A protein surface that mixes oily side chains with charged ones poses a chemical problem: a binder has to shield the oily groups from water while leaving each charge either solvated or paired. The site here, on a GSKIP domain-containing protein from Neoptera, is such a surface, and it is mostly helical.

Target sequence: MESNGETIIQWKKEAQSVLNDIKLHVQDVELSNLQPPSSGVYFNITTLENKKFCIYLGRPGFKVVGNNYDDITIVNNNQVYETPYALLNNISDQYAQSFENLITNKLLELKEKN

The starting design is an 83-residue minibinder: RVIRFKDGLALVLEPPEQLDVRIRRRGRRATITITNLYEDPDDPEDNGIITHVRDDGTVIISVILKPGQTFELDIPFDRLINQ

Co-folded model of the target and the binder:
Amino acid sequence: MESNGETIIQWKKEAQSVLNDIKLHVQDVELSNLQPPSSGVYFNITTLENKKFCIYLGRPGFKVVGNNYDDITIVNNNQVYETPYALLNNISDQYAQSFENLITNKLLELKEKN
Amino acid sequence: RVIRFKDGLALVLEPPEQLDVRIRRRGRRATITITNLYEDPDDPEDNGIITHVRDDGTVIISVILKPGQTFELDIPFDRLINQ
């Protein structure tokens, strides 16, 4: 009873860390409105291409569970990613370009200072 | 020098023999600091970026730094492959 409550709080904290880590690489990311399971948490992503996904995060890692916000209708997806970056590289074609853009912007900052 | 990421990206740093690369972990994040220690400013090449995709799908991002430039990236530590 308390361990279930603590597990939910632990997964929400982990999800918040993920949200913070990836927010520069997506249009939007937020916790799902779905009731989280005791085993993990759901969160929603809008990719740079304006594609929407619902993501499960649990002990096995990250998995797409829906093709829209708060959608868990994908039941036969066996593709689990260890990191949110591997998941993003799969579902967002512009993900690698967003990293390249970060590097480009840092280089432009160096030119402007000089 | 090559910095590899778990998402299948690699950052190639040029010129490799004259770069000082430091990775400092701060909690869940890391700061990668790259300085080109080349000390001849009389003939600096421009900085630049070149991207290509290898046959296996790996995206190679080549970054060229001018002499004396310092370049910093702040990323989640778990994104890095053991260097």

All structures and binding outcomes below are computational estimates, and none has been measured. Each trial makes substitutions in the current lead, the best binder so far. At first this is the starting design, which has no reliably predicted position on the target.

## Trial 1: F5L+T70D

Q: Is complex formation favoured or disfavoured by F5L+T70D?

A: Disfavoured, in the prediction. Leucine replaces an aromatic ring on binder strand 1, and strand 7 gains a negative charge. Neither design docks convincingly, so contacts cannot explain the result. The starting design stays.

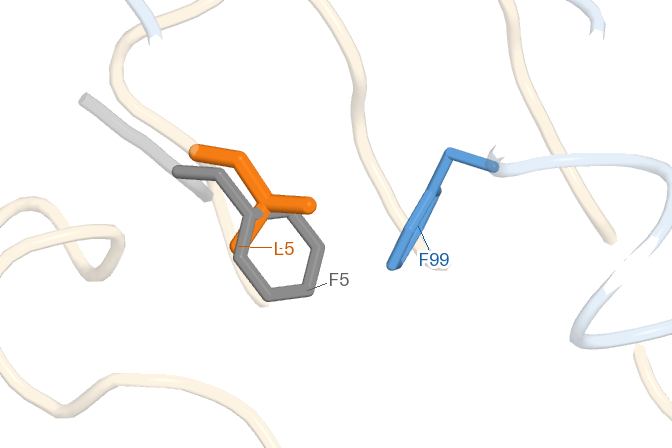
F5L is shown with the old side chain in gray, the new one in orange and target F99 in blue. Dashes in these pictures mark polar contacts in a single prediction; the text goes by what most predictions agree on, which may be fewer bonds.

## Trial 2: K6A+H52L

Q: Hypothetically, would K6A+H52L make binding worse or better?

A: Far better, as modelled, and this becomes the current lead. The binder now has a well-defined placement, with L52 on strand 5 against target I103, T104 and L107. Leucine plausibly suits this largely nonpolar patch better than polar histidine does. Binder A6, in a loop, makes no lasting contact, but the two substitutions cannot be credited separately.

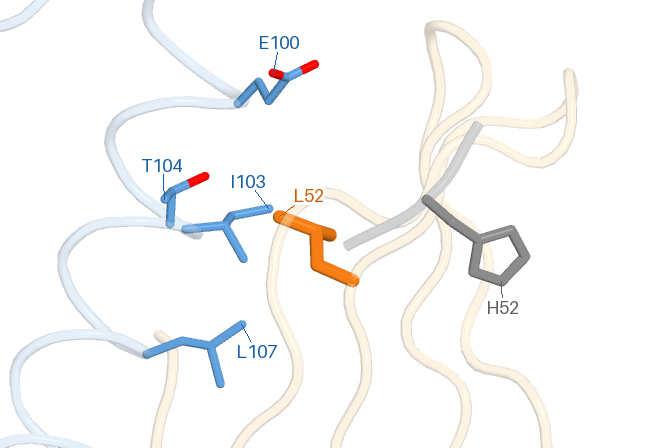
H52L is shown near target E100, I103, T104 and L107, with the old binder laid onto the new pose.

## Trial 3: I64F+P76G

Q: Plainly, does I64F+P76G help or harm binding?

A: Neither, really, by the prediction, so the current lead stays. Binder position 64 hydrogen-bonds to target N114 through its backbone, which either residue can do. Glycine at 76 gives up proline's packing against target Y85 and only grazes it and D21. Contacts elsewhere come and go, perhaps balancing out.

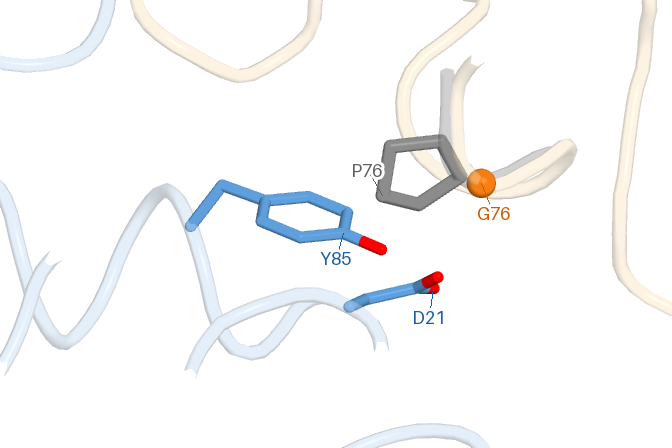
P76G is shown near target D21 and Y85, with the old binder superposed on the new pose.

## Trial 4: L9F+F71W+D74E

Q: Gain, loss or no change from L9F+F71W+D74E?

A: No appreciable change is predicted, and nothing is kept. Binder F9 reaches target I103 as well as F99 and E100, W71 adds a hydrogen bond to the target's K106 backbone, and position 74 stays unengaged. Binder L52, however, loses target T104 and L107, so the larger rings may merely trade some contacts for others.

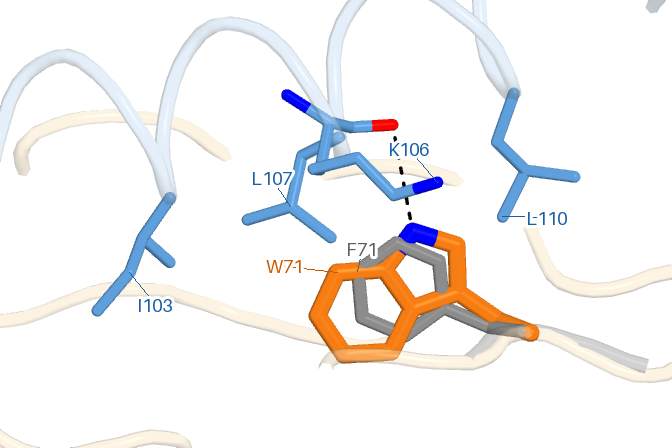
F71W is shown with target I103, K106, L107 and L110.

## Trial 5: R29A+R54I

Q: Does R29A+R54I affect how the binder binds?

A: It seems to: predicted binding weakens, and the pair is dropped. Binder R29 on strand 4 forms a salt bridge with target D21, as R54 on strand 5 does with target E100. Neither replacement keeps a steady contact. Losing these charge pairings is the likely cost, though each one's share is unknown.

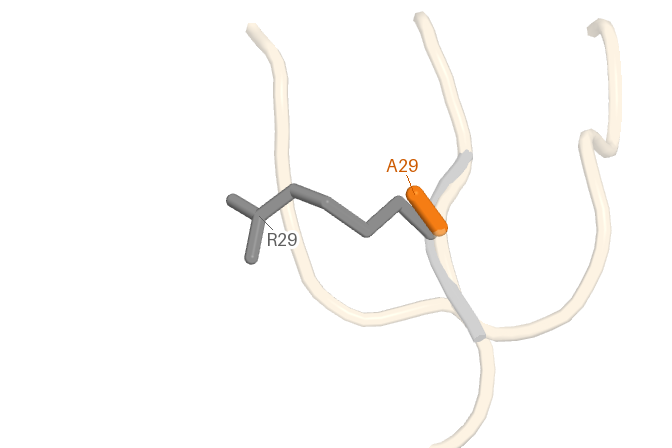
R29A is shown with the old binder laid onto the new pose and no target residue close enough to draw.

## Trial 6: D7Y+R28I+L52S

Q: Where does D7Y+R28I+L52S stand relative to the current lead?

A: Far behind in predicted binding, and it is discarded. In the current lead, binder D7 touches target A96, R28 pairs with target E14, and L52 covers the patch around target I103. The variant can no longer be placed reliably. A small polar serine on that patch is a reasonable suspect, but both loop substitutions may contribute.

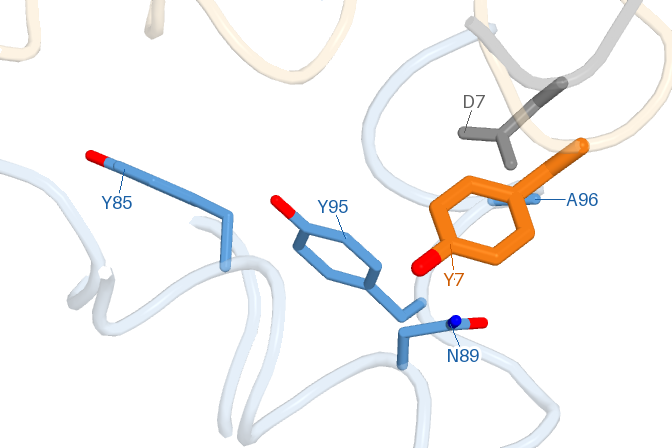
D7Y is shown with target Y85, N89, Y95 and A96.

## Trial 7: R28Y

Q: Does R28Y favour or disfavour complex formation?

A: Neither; modelled formation is about the same, and arginine stays. This binder loop position exchanges a salt bridge with target E14 for packing against target V18, F62, T83 and P84. The two kinds of interaction appear to be worth about as much here.

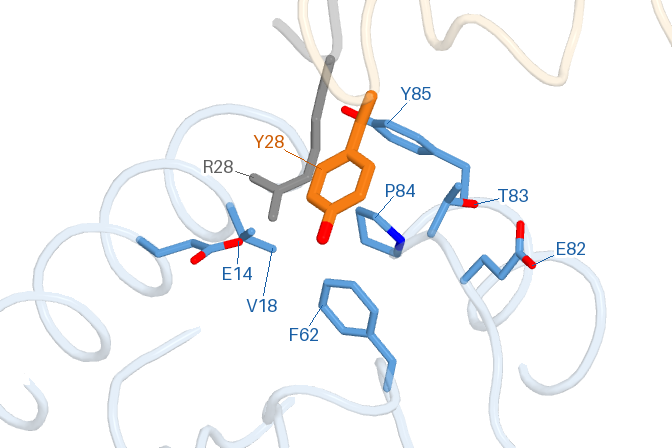
R28Y is shown with target residues including E14, V18, F62, T83 and P84.

## Trial 8: D78E

Q: Would D78E make this a worse or a better binder?

A: Better, by the computation, and it joins the current lead. Both acids in this binder loop hydrogen-bond to target T83 and rest against T83 and Y85. Glutamate's extra carbon may let the binder settle differently: its R28 gains contacts with target S17 and P84 and takes over the salt bridge to target D21 from binder R29.

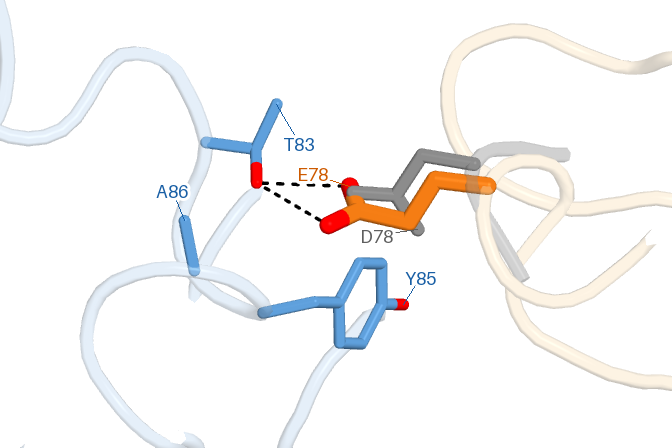
D78E is shown with target T83, Y85 and A86.

## Trial 9: A6K+E78D

Q: Tell me plainly, does A6K+E78D help or harm?

A: It harms predicted binding, so neither reversal is kept. Binder position 6 has no stable contact either way, while D78 still touches target Y85 but loses T83, hydrogen bond included. Together with trial 8, this suggests that the longer acid fits better.

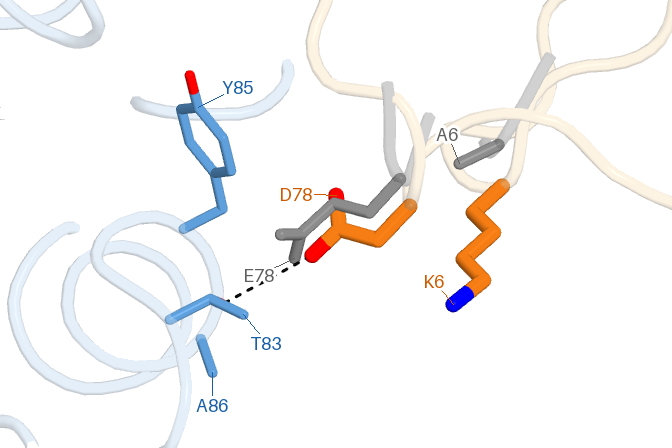
E78D and A6K are shown with target T83, Y85 and A86.

## Trial 10: L65F+L73I+P76E

Q: Gain, loss or no change from L65F+L73I+P76E?

A: A large predicted loss, and the current lead stands. Binder F65 keeps leucine's contact with target L110, but I73 loses target I103. Binder E76 hydrogen-bonds to target H25, where proline only packed, while binder R29 loses its hydrogen bonds to H25 and the target's D21 backbone. Glutamate may be displacing the arginine, though no substitution is isolated.

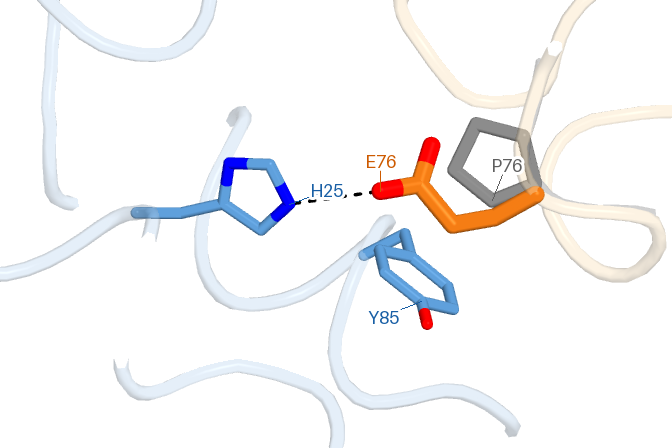
P76E is shown near target H25 and Y85, with the old binder overlaid on the new pose.

## Trial 11: F5S

Q: Does F5S affect binding to the target?

A: It seems to: modelled binding weakens, so phenylalanine stays. The ring on binder strand 1 lies against target F99 and I103, whereas serine only brushes F99. Serine is probably too small and polar to cover these hydrophobic side chains.

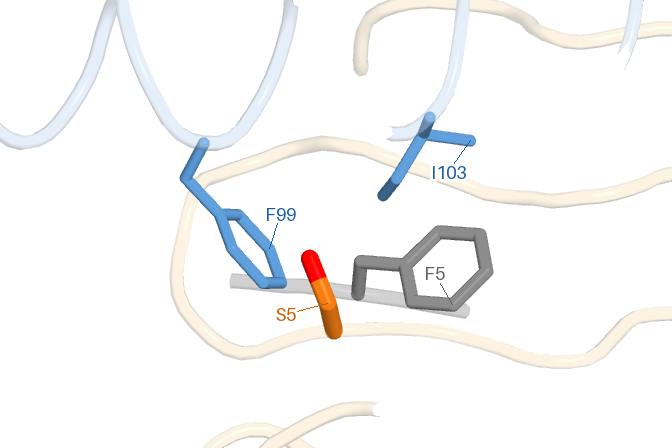
F5S is shown with target F99 and I103.

## Trial 12: I61F+I64V+K66S

Q: Where would you place I61F+I64V+K66S against the current lead?

A: Behind it, as predicted, and it is set aside. On binder strand 6, F61 adds target T104 and K111 to isoleucine's L107 and L108, and V64 keeps the backbone bond to target N114. Binder S66 loses most of lysine's contact with N114. That loss or the ring's bulk may be responsible; touching more residues does not guarantee a better fit.

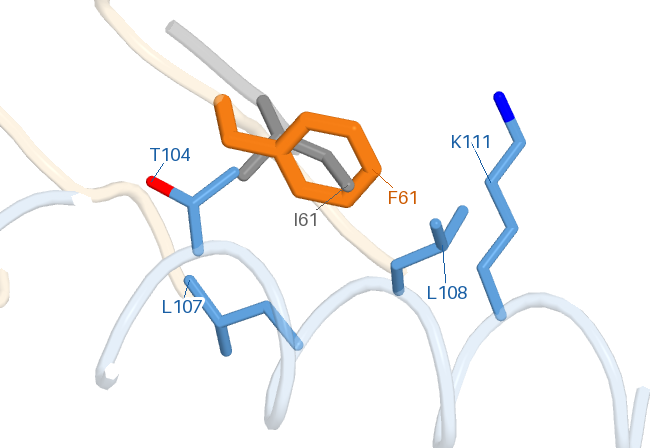
I61F is shown with target T104, L107, L108 and K111.

## Trial 13: R28Y+K66M

Q: Is the complex favoured or disfavoured by R28Y+K66M?

A: Disfavoured in the model, and neither is kept. Binder Y28 lies against target F62, T83 and P84, giving up arginine's polar links to target E14, S17 and D21. Binder M66 scarcely reaches target N114. R28Y is neutral in trial 7, so either the arginine now has more to lose or removing K66 is costly, or both.

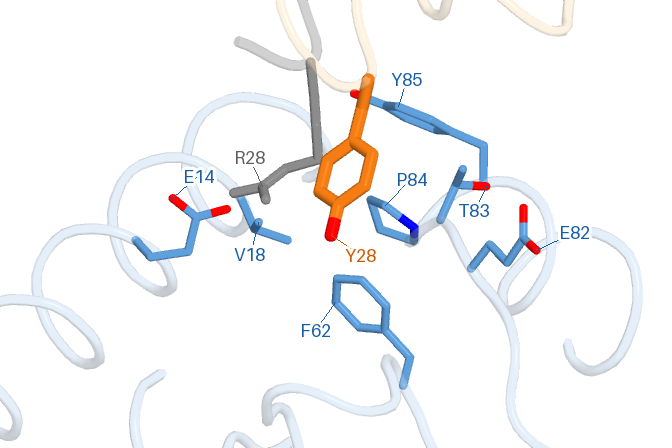
R28Y is shown with target residues including E14, F62, T83 and P84.

## Trial 14: L9I

Q: Hypothetically, is binding worse or better with L9I?

A: Worse, by the prediction, and the current lead is unchanged. On binder strand 2, both isomers sit against target F99 and E100. Elsewhere binder R29 stops packing against target D21 and other contacts appear, but these shifts do not clearly explain the result.

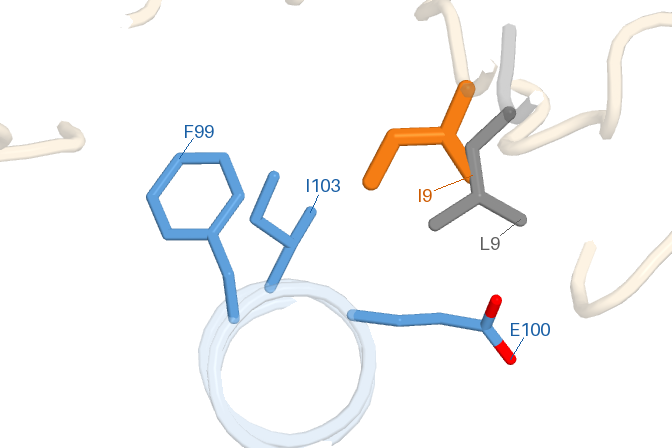
L9I is shown with target F99, E100 and I103.

## Trial 15: L9I+E39D+R79F

Q: Put plainly, does L9I+E39D+R79F help or harm?

A: It helps predicted binding, and all three enter the current lead. Binder position 9 keeps its partners, and loop position 39 has no regular contact before or after. In another binder loop, F79 replaces arginine against target F99, which binder P76 now also reaches as F5 leaves it. Since L9I alone fares worse, pairing the aromatic rings is an appealing explanation, but R79F is not tested alone.

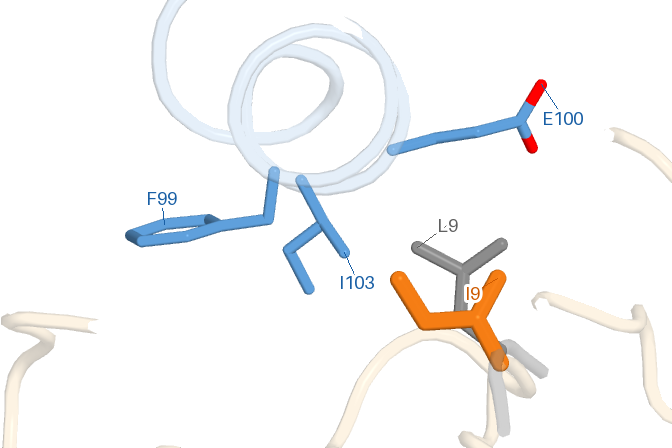
L9I is shown beside target F99, E100 and I103.

## Trial 16: D7E+I50L+R54M

Q: Is D7E+I50L+R54M a gain, a loss or no change?

A: A computed loss, so it is dropped. Binder E7 settles against target A96, which aspartate only grazes, and L50 keeps isoleucine's contact with target L107. Uncharged M54 cannot maintain the salt bridge to target E100. This echoes trial 5 and points to R54, although neither trial changes it alone.

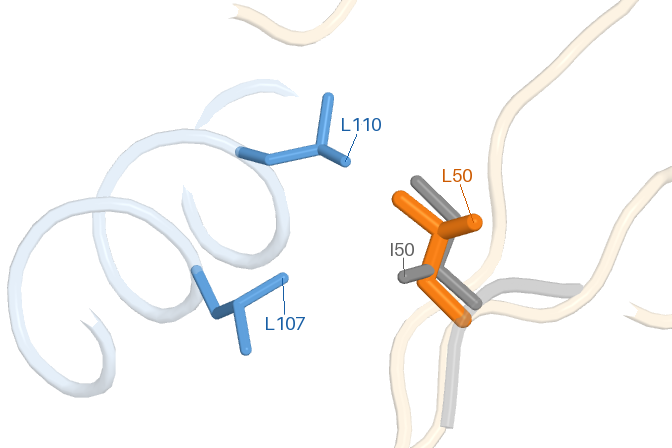
I50L is shown with target L107 and L110.

## Trial 17: F71I+I75T+F79E

Q: Does F71I+I75T+F79E make a difference to binding?

A: It seems to: binding is expected to weaken, and the variant is not kept. On binder strand 7, I71 retains the ring's partners, target K106, L107 and L110, and T75 newly touches target F99. Binder E79 still meets F99. Lost partners do not explain this; a charge beside that ring, or less bulk at 71, might.

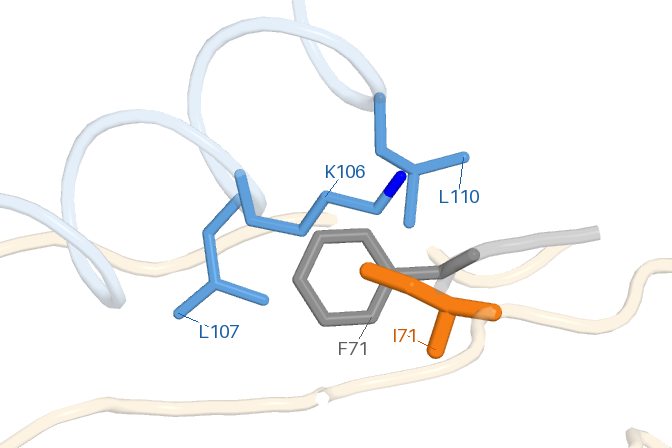
F71I is shown with target K106, L107 and L110.

## What this target wants

The best design comes from trial 15 and carries K6A+L9I+E39D+H52L+D78E+R79F. It is predicted to bind far better than the start, with a confidently modelled interface.

Final sequence: RVIRFADGIALVLEPPEQLDVRIRRRGRRATITITNLYDDPDDPEDNGIITLVRDDGTVIISVILKPGQTFELDIPFEFLINQ

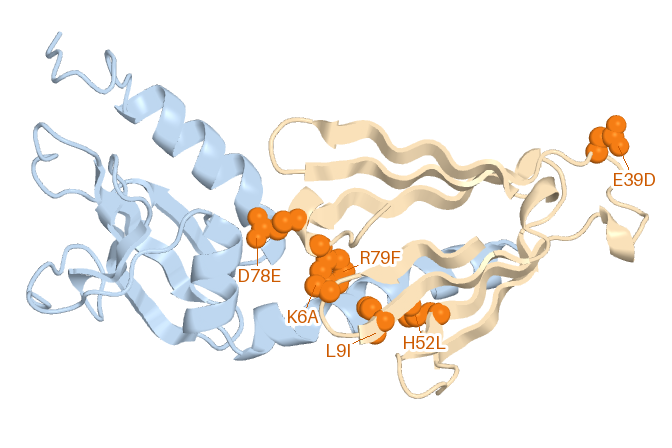
The final complex is shown with the target in pale blue, the binder in pale orange and side chains that differ from the start as orange spheres.

The predictions favour a hydrophobic strand surface laid along the target helix from F99 to K111. Binder I50, L52, I61, V63, L65, F71 and L73 cover the stretch from target I103 onward, helped by F5, while binder I9, P76 and F79 meet target F99. Leucine at 52 accompanies the largest improvement, and phenylalanine is preferred to serine at 5.

Around this core, they favour polar side chains with reach: glutamate at binder position 78 for target T83, arginine at 54 for target E100, arginine at 29 for target H25, Y85 and the D21 backbone, and probably lysine at 66 for target N114.

They disfavour designs with serine in the core, without the arginine at 54, or with glutamate at binder position 76 or 79, though most of this evidence comes from combined substitutions. Variants with larger rings at binder positions 9, 61, 65 or 71 bring no predicted benefit, so matching the local chemistry appears more useful than adding bulk.